# Minibinder substitutions against phosphatidylglycerophosphatase A

The target is phosphatidylglycerophosphatase A from Leuconostoc.

Target sequence: MQYATYENTVEKLNRHHITLREIAIIGYDSEKSYLPELTIEQVEEAVISVLHKRVVQHQIWVALELDRLAEAHLLESPLQDLVENDDTLFGVDETLGTAIAMSFDTIGVTNYGYIDKIKVGLVGELDRKGKTTAAVTTFADDIVGALAAAAASKVAHKYAAGTNHTDINLGE

Starting minibinder, the first template: GLYAFLMEVAENGDDDLSQALAYTIINALEKADEYADDDGDDEIAEFYYEVAEVFLPILIRYLERKRQ

A model of the two together, with the target as the first chain:
């Protein structure tokens, strides 16, 4: 038996055509207007940090294995139908995405809701792929959005901690 | 009880989905208890209970299929 690790979780993501850089771009875009010195590299470091949390690794495995098994028609009904047809999974994939987005704090939930609503970048690409091909991406687009939201939350927290006294002019 | 069952699946399950589901449910239950013990985040506690409520039947049904 193989436990989830950072390395094998990245491998599962890559097998689903999800790269850490693409996740980081989404998180960066969501924060750049609030954090003018933010770089994509800083957000990518946060994505890596989120992916080192063991609970997040298992949550990603749940998501990607459900998509894979549904795509292969290896789940029983009604679960097979719910995952395969996306529109009938009222809240299950979003529940998992919300849990991932909250991995550092509750601000991640707000970021996740925004990213999921606007369907930008890889989130939108996965959503379209699931709607226009035989691929099942029911959980994958939510996972990308949730990881981006968690990374954005972590970066925002780090900036707040680093600028508290400097921004309020403690040297004055 | 339920925790012992989940830990058995998490540690000794025979595929990726069943083990990942069990760990996810265990974490959700632990988070729910943590927030229920705090002064006033019952909404977050209820969310984590919802995570467990959603995924536990999925795990149970999946394990039953594999035994047949």
């Amino acid at each position: 038996m193989q436990y989830a690790t950072y390395e094998n979780t990245v491998e599962k993501l890559n097998r689903h055509h999800i790269t850490l850089r693409e996740i980081a771009i989404i998180g960066y875009d969501s924060e750049k207007s609030y954090l003018p010195e933010l770089t994509i590299e800083q957000v990518e470091e946060a994505v890596i940090s989120v992916l080192h949390k063991r609970v997040v690794q298992h949550q990603i495995w749940v998501a990607l294995e459900l998509d894979r098994l549904a795509e292969a028609h290896l789940l029983e009904s009604p679960l097979q139908d719910l995952v395969e047809n996306d529109d009938t999974l009222f809240g299950v994939d979003e529940t998992l995405g919300t849990a991932i987005a909250m991995s550092f704090d509750t601000i991640g939930v707000t970021n996740y809701g925004y990213i999921d609503k606007i369907k930008v970048g890889l989130v939108g690409e996965l959503d379209r792929k699931g709607k226009t091909t035989a691929a099942v991406t029911t959980f994958a687009d939510d996972i990308v959005g949730a990881l981006a939201a968690a990374a954005a939350s972590k970066v925002a927290h780090k900036y707040a901690a680093g600028t508290n006294h400097t921004d309020i002019n403690l040297g004055e | 009880g339920l925790y012992a069952f989940l830990m058995e699946v998490a540690e000794n399950g025979d595929d990726d989905l069943s083990q990942a589901l069990a760990y996810t449910i265990i974490n959700a239950l632990e988070k729910a208890d943590e927030y229920a013990d705090d002064d006033g985040d019952d909404e977050i506690a209820e969310f984590y209970y919802e995570v467990a409520e959603v995924f536990l039947p999925i795990l149970i049904r999946y394990l039953e299929r594999k035994r047949q």

The structures and changes in binding described here are computed predictions, not measurements.

Design 1. Alanine goes in place of Thr24, which sits in the binder's second helix and lightly touches target His58, Gln59, Val62 and Leu96. Predicted affinity is far lower, and the binder cannot be placed on the target with confidence. Threonine may fill a small space that alanine leaves empty.

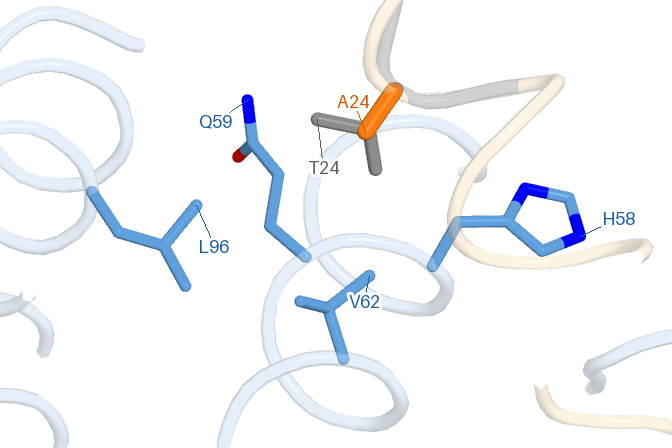
Alanine (new side chain, orange) in place of Thr24 (old side chain, gray), overlaid on the template's pose, with target His58, Gln59, Val62 and Leu96 in blue. Here and below, any dashes link polar atoms that lie close in one sampled model; the discussion ignores those that don't recur across predictions.

Design 2. This design has leucine in place of Ala10, tyrosine in place of Glu11, valine in place of Leu17 and tryptophan in place of Phe47. In helix 1, Ala10 grazes target Met1, and Glu11 grazes Met1 and Tyr3. Leu17 in helix 2 lies against target Glu65, Leu66 and Leu69, while Phe47 in helix 3 covers target Thr95, Thr98, Ala99 and Met102. Predicted binding is much weaker, with no reliable bound structure. Resizing two packed hydrophobic residues is a plausible cause, though no substitution is isolated.

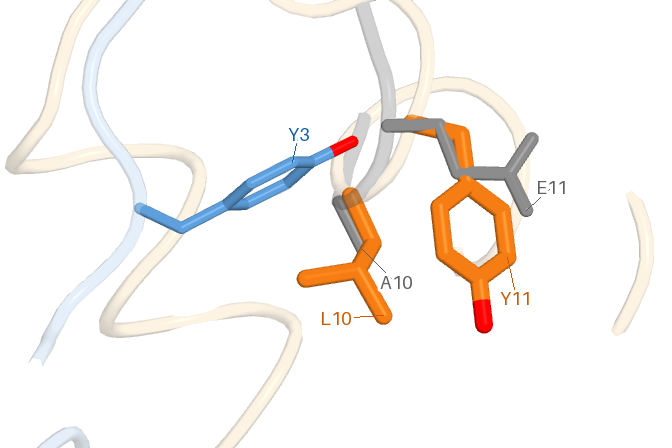
Tyrosine in place of Glu11 and leucine in place of Ala10, overlaid on the template's pose, with target Tyr3.

Design 3. Aspartate stands in place of Asn27, a helix 2 residue resting on target Val55. The substitution is expected to enhance affinity, and this design becomes the template. Asp27 keeps that contact and adds a hydrogen bond to target His58, probably because a carboxylate is a better acceptor than an amide. Elsewhere, binder Gln19, Ala20 and Ile58 gain contacts with target Tyr3, Val62 and Val92 respectively, while binder Arg61 loses its salt bridge to target Glu76.

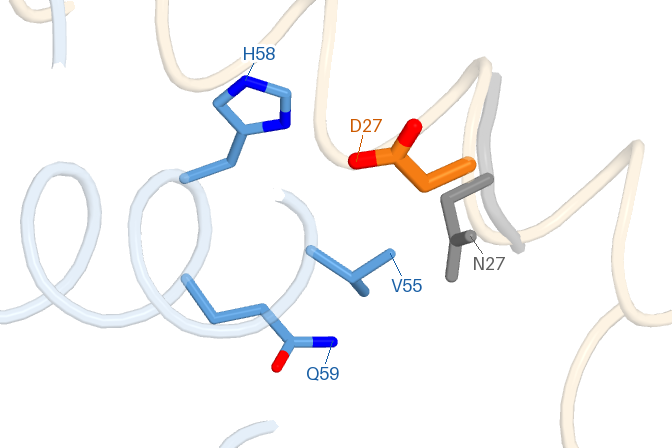
Aspartate in place of Asn27, with target Val55, His58 and Gln59.

Design 4. Glutamate goes in place of Asp16 in helix 2, which touches target Trp61 and Glu65, close to the latter's negative charge. Predicted affinity is lower. Glu16 keeps Trp61 and gains packing and a backbone hydrogen bond with target Tyr3. It stops packing against Glu65 but stays near its charge. Both acids face that repulsion, so the contacts do not clearly explain the loss.

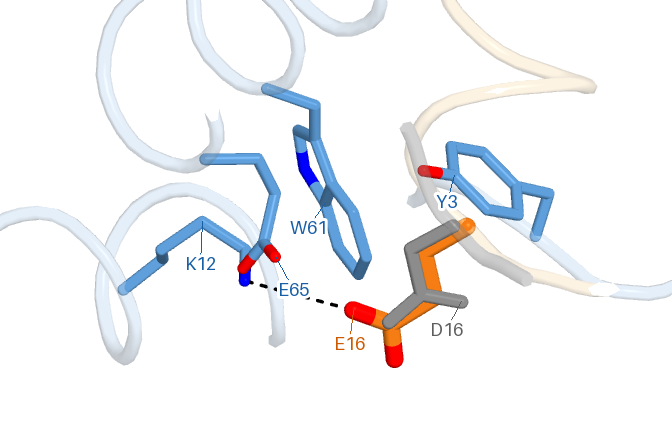
Glutamate in place of Asp16, with target Tyr3, Lys12, Trp61 and Glu65.

Design 5. The substitution is asparagine in place of Ala28, a helix 2 residue with no consistent target contact. It is expected to reduce affinity sharply, and the binding mode becomes uncertain. No lost contact accounts for this. Asparagine is larger and less favorable in a helix, so it may disturb the binder's own fold.

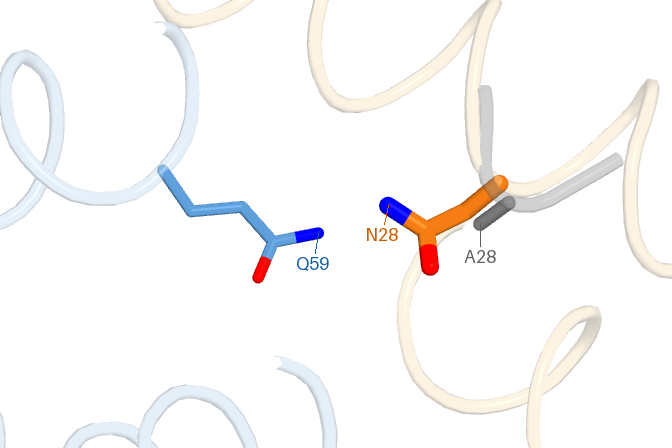
Asparagine in place of Ala28, with target Gln59.

Design 6. Leucine goes in place of Arg65, which lies late in helix 3 and forms a salt bridge with target Glu76 while resting against it. Predicted binding is stronger, and Leu65 is carried forward. It touches target Leu75 as well as Glu76. Binder Asp16 and Leu17 lose contact with target Glu65 and Leu69 respectively, and binder Asp27 loses its hydrogen bond. The salt bridge seems to be worth little, as is common near solvent, and a shorter, uncharged side chain may sit more easily against this target loop.

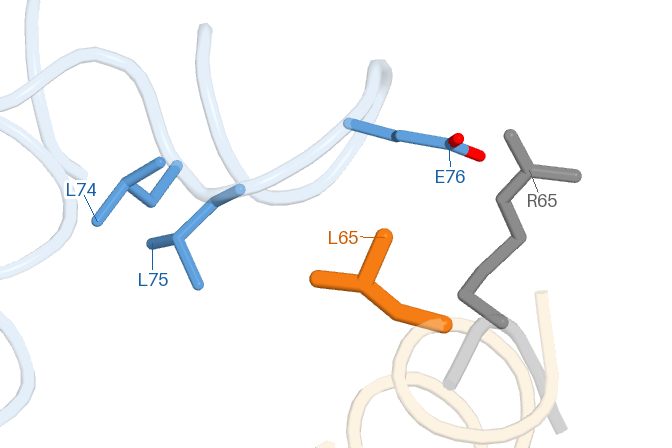
Leucine in place of Arg65, with target Leu74, Leu75 and Glu76.

Design 7. The new template receives glutamate in place of Asp16, which now leans only on target Trp61. Predicted affinity is again lower. Glu16 reaches target Tyr3 as well as Trp61, so the contacts give no evident reason for the decline.

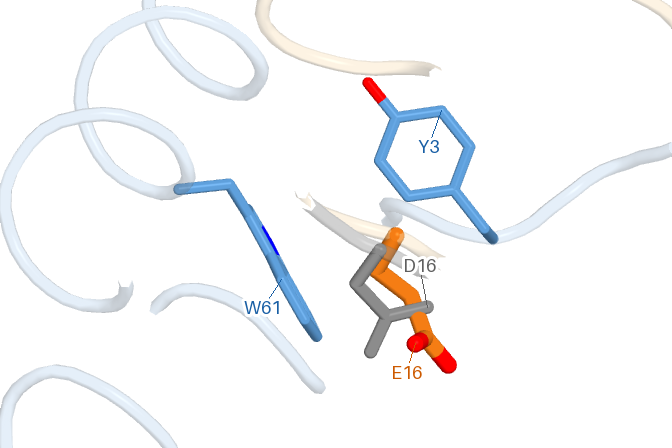
Glutamate in place of Asp16, with target Tyr3 and Trp61.

Design 8. Helix 2 takes asparagine in place of Ala20 and serine in place of Tyr23, and helix 3 takes serine in place of Val51 and isoleucine in place of Phe55. Ala20 nestles against target Tyr3, Trp61 and Val62. Tyr23 meets target Tyr3 and His58 and hydrogen-bonds to the Met1 backbone. Val51 touches target Thr95, and Phe55 spans target Val62, Val92 and Leu96. Together the substitutions are expected to reduce affinity greatly, and no dependable complex emerges. They probably strip too much nonpolar surface from the interface, though their separate effects are unknown.

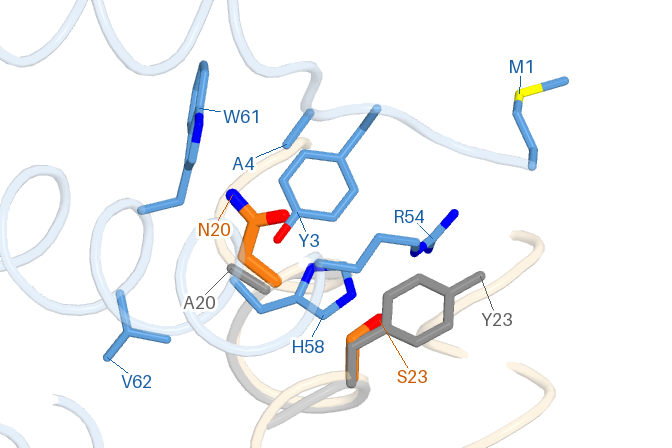
Asparagine in place of Ala20 and serine in place of Tyr23, overlaid on the template's pose, with target Met1, Tyr3, His58, Trp61 and Val62.

Design 9. Phenylalanine stands in place of Arg61, a helix 3 residue that only brushes target Ser77 and Pro78. Predicted binding is far weaker. Yet the ring lies against target Glu76, Ser77, Pro78 and Leu79, so the contacts alone do not explain the result. A rigid aromatic group may fit poorly where this target loop enters a helix.

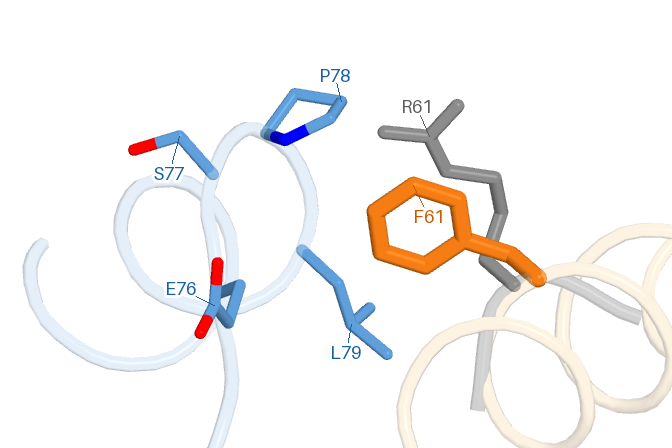
Phenylalanine in place of Arg61, with target Glu76, Ser77, Pro78 and Leu79.

Design 10. This design combines lysine in place of Glu11, serine in place of Asp16, arginine in place of Tyr23 and arginine in place of Lys31. Glu11 grazes target Met1, Asp16 touches target Trp61, and Tyr23 engages target Met1, Tyr3 and His58. Lys31 in helix 2 has no regular partner. Predicted affinity is much lower, and the binder's position is unresolved. Losing the ring at position 23 may contribute, as may the shift toward positive charge.

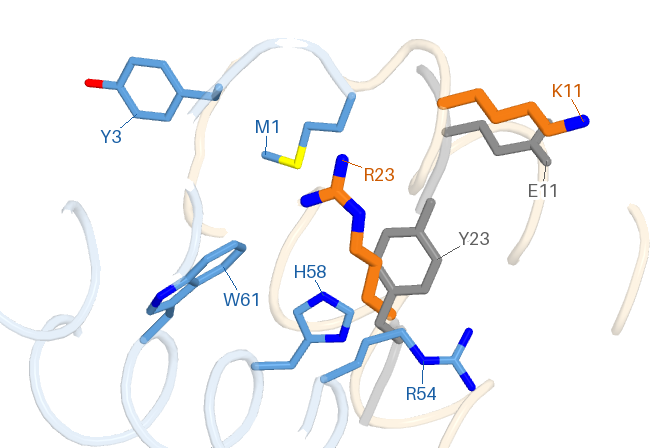
Arginine in place of Tyr23 and lysine in place of Glu11, with target Met1, Tyr3, Arg54, His58 and Trp61.

Design 11. Phenylalanine goes in place of Tyr23, which rests on target Tyr3 and His58 and hydrogen-bonds to the Met1 backbone. Predicted binding is about the same, and the template keeps tyrosine. Phe23 retains the packing without the hydrogen bond, suggesting that the hydroxyl adds little.

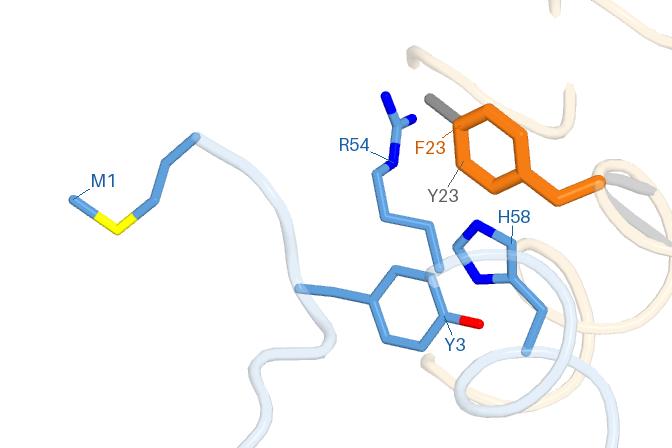
Phenylalanine in place of Tyr23, with target Met1, Tyr3, Arg54 and His58.

Design 12. The substitutions are phenylalanine in place of Ala20, leucine in place of Asp27, asparagine in place of Lys31 and methionine in place of Gln68. Ala20 sits against target Tyr3, Trp61 and Val62, and Asp27 against target Val55. Lys31 makes no lasting contact, and the terminal Gln68 skims target Glu76. Predicted binding is much weaker, leaving no trustworthy structure to inspect. A ring probably overfills the space at position 20, although the other substitutions may share the blame.

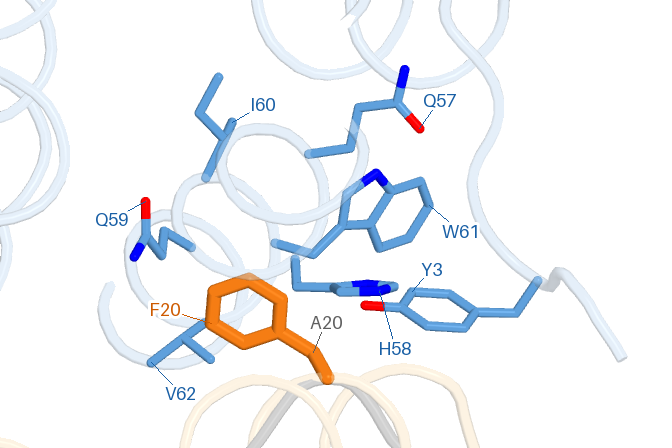
Phenylalanine in place of Ala20, overlaid on the template's pose, with target Tyr3, His58, Trp61 and Val62.

Design 13. This design has proline in place of Asp16, phenylalanine in place of Tyr23, methionine in place of Arg61 and serine in place of Leu65. Asp16 touches target Trp61, and Tyr23 engages target Met1, Tyr3 and His58. Arg61 brushes target Ser77 and Pro78, and Leu65 meets target Leu75 and Glu76. Predicted affinity is higher, and all four substitutions enter the template. Pro16 keeps target Trp61 and Met61 settles on target Pro78, while Phe23 retains only target His58 and Ser65 only target Glu76. Proline may suit the start of helix 2 while removing a charge near target Glu65, and flexible methionine may adapt to Pro78. Neither can be credited alone.

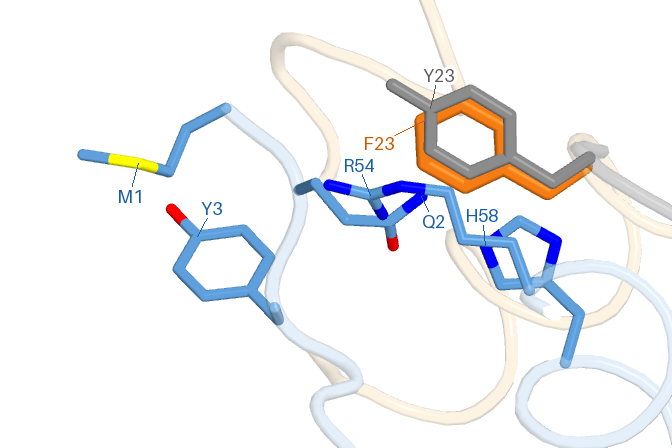
Phenylalanine in place of Tyr23, with target Met1, Gln2, Tyr3, Arg54 and His58.

Design 14. Methionine goes in place of the binder's own Tyr3, a helix 1 residue with no persistent target contact. Predicted affinity is essentially unchanged, and the template stays. Met3 also makes no regular contact, which fits a position outside the interface.

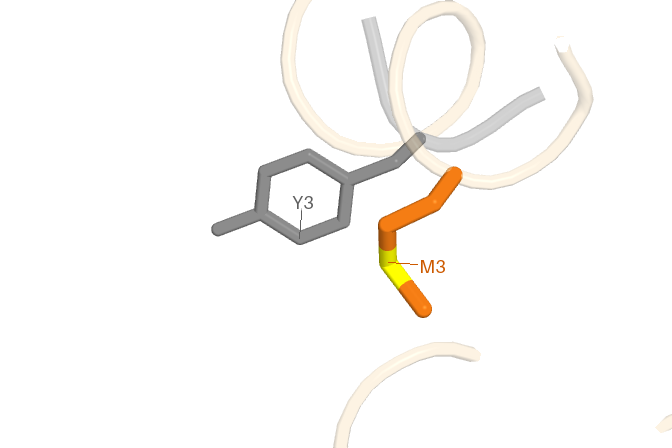
Methionine in place of binder Tyr3, with no target residue close enough to draw.

Design 15. Threonine stands in place of Ala20, which is tucked against target Trp61 and Val62. This is expected to reduce affinity severely, and the binder has no well-defined placement. The site probably lacks room for a branched, polar side chain. Crowding would also fit the earlier combinations containing asparagine or phenylalanine here.

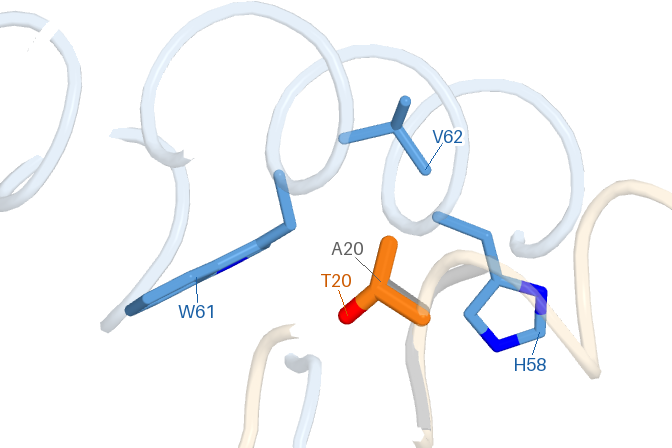
Threonine in place of Ala20, overlaid on the template's pose, with target His58, Trp61 and Val62.

Design 16. Helix 2 takes glutamine in place of Pro16 and lysine in place of Gln19, and helix 3 takes leucine in place of Ile44 and threonine in place of Phe47. The first three old residues touch target Trp61, Tyr3 and Thr106 respectively, and Phe47 covers target Thr95, Thr98, Ala99 and Met102. Predicted affinity is far lower, with no convincing bound arrangement. Threonine is probably too small to replace the ring, though it is not tested alone.

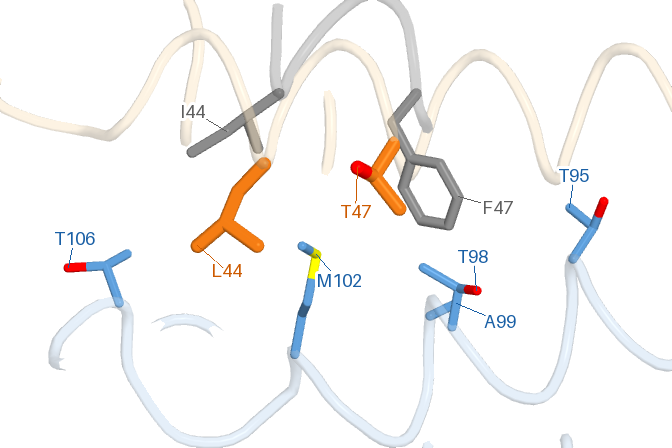
Threonine in place of Phe47 and leucine in place of Ile44, with target Thr95, Thr98, Ala99, Met102 and Thr106.

Design 17. Glutamate goes in place of Pro16, which leans on target Trp61. Predicted binding hardly changes, and proline is kept. Glu16 touches target Tyr3 and Trp61, as it did when it fared worse than aspartate. Its effect may depend on the surrounding template, and proline seems unnecessary for the gain in design 13.

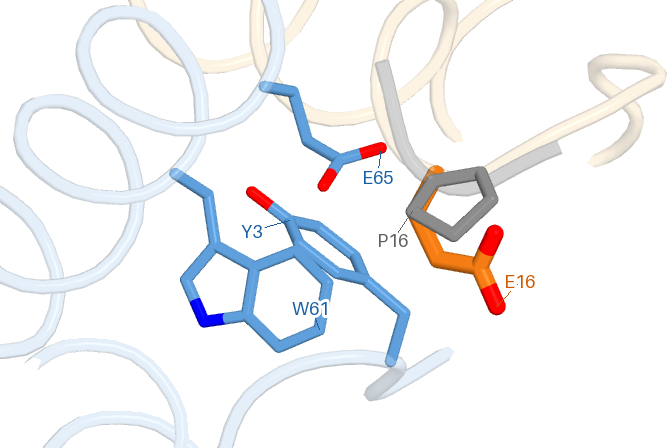
Glutamate in place of Pro16, with target Tyr3, Trp61 and Glu65.

Design 18. This design combines tyrosine in place of Ala10, phenylalanine in place of Leu17, glutamate in place of Gln19 and tyrosine in place of Phe47. Ala10 has no regular partner, Leu17 meets target Val62, Glu65 and Leu66, Gln19 touches target Tyr3, and Phe47 covers its patch from target Thr95 to Met102. Predicted binding is far weaker. Tyr10 hydrogen-bonds to target Arg54, Phe17 adds target Leu69, Glu19 moves to target Met1, and Tyr47 adds hydrogen bonds to the backbone of target Thr95 and Ala99. Binder Phe23 and Met61 also gain contacts, but Ala20 leaves target Trp61 and Val62, and Tyr62 leaves target Leu75. The larger side chains may collectively prop helix 2 away from its close fit.

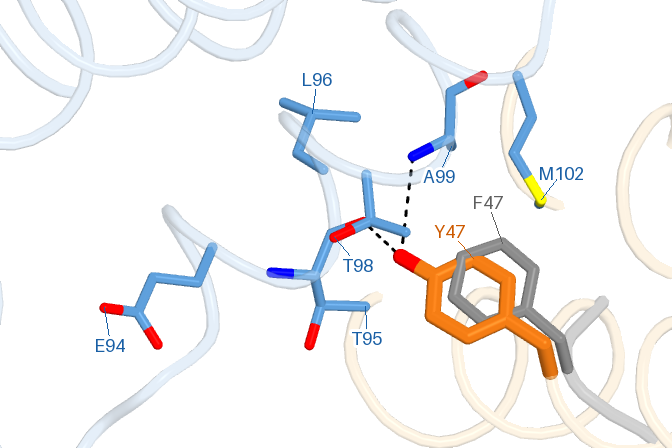
Tyrosine in place of Phe47, with target Thr95, Thr98, Ala99 and Met102.

Design 19. The substitutions are glycine in place of both Gln19 and Phe47, methionine in place of Ile58 and arginine in place of Met61. Gln19 touches target Tyr3, Phe47 covers the same patch as before, Ile58 bridges target Leu79 and Val92, and Met61 rests on target Pro78. The set is expected to reduce affinity greatly, and the complex cannot be modelled with confidence. Glycine removes packing and tends to destabilize helices, a likely cause that cannot be separated from the other changes.

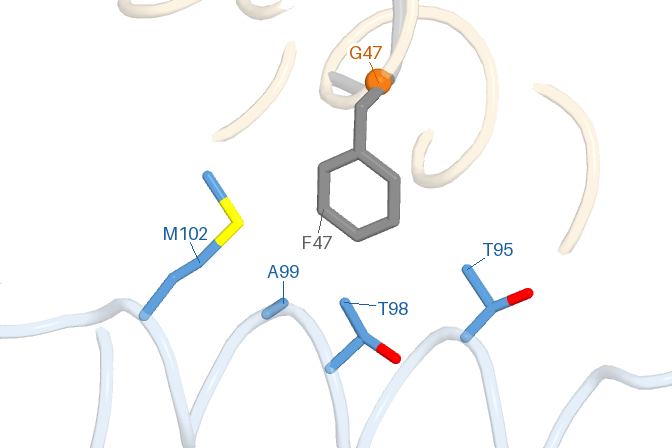
Glycine in place of Phe47, overlaid on the template's pose, with target Thr95, Thr98, Ala99 and Met102.

The best design overall is design 13, which differs from the start by Pro16, Phe23, Asp27, Met61 and Ser65. Its predicted affinity is far higher than the starting binder's, and its interface is modelled with confidence.

Final sequence: GLYAFLMEVAENGDDPLSQALAFTIIDALEKADEYADDDGDDEIAEFYYEVAEVFLPILIMYLESKRQ

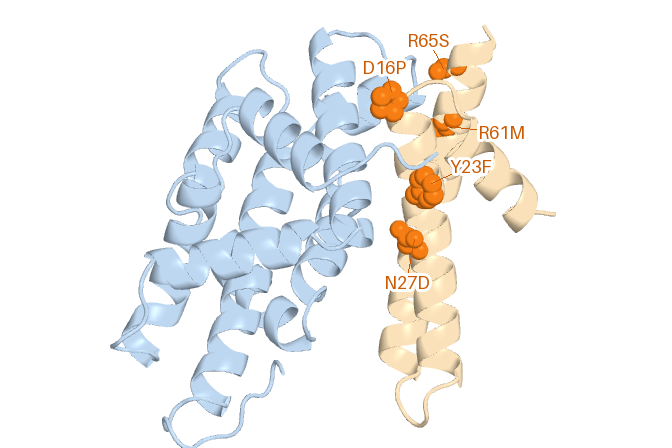
The final complex, with the target pale blue, the binder pale orange and the side chains that differ from the start as orange spheres.

The predictions favor a largely hydrophobic face built from binder helices 2 and 3. On helix 2, Leu17, Ala20 and Leu21 gather around target Val62, with position 20 best kept small and threonine preferred to alanine at 24. Target His58 is well served by either phenylalanine or tyrosine at 23 and by aspartate at 27. On helix 3, the favored design keeps Phe47 over target Thr95 to Met102, Phe55 against target Val62, Val92 and Leu96, and Ile58 against target Leu79 and Val92. Binder Ile44, Tyr48, Val51, Val54 and Tyr62 extend this surface, although none of these helix 3 residues is varied alone. Near target Glu76 and Pro78, methionine at 61 and an uncharged residue at 65 are accommodated, and a salt bridge appears dispensable.

The predictions disfavor enlarging Ala20, asparagine at 28, phenylalanine at 61 and glutamate in place of Asp16. Every combination that replaces Phe47 also has far weaker predicted binding. Overall, they favor preserving the close fit of the two helices over adding contacts with larger side chains.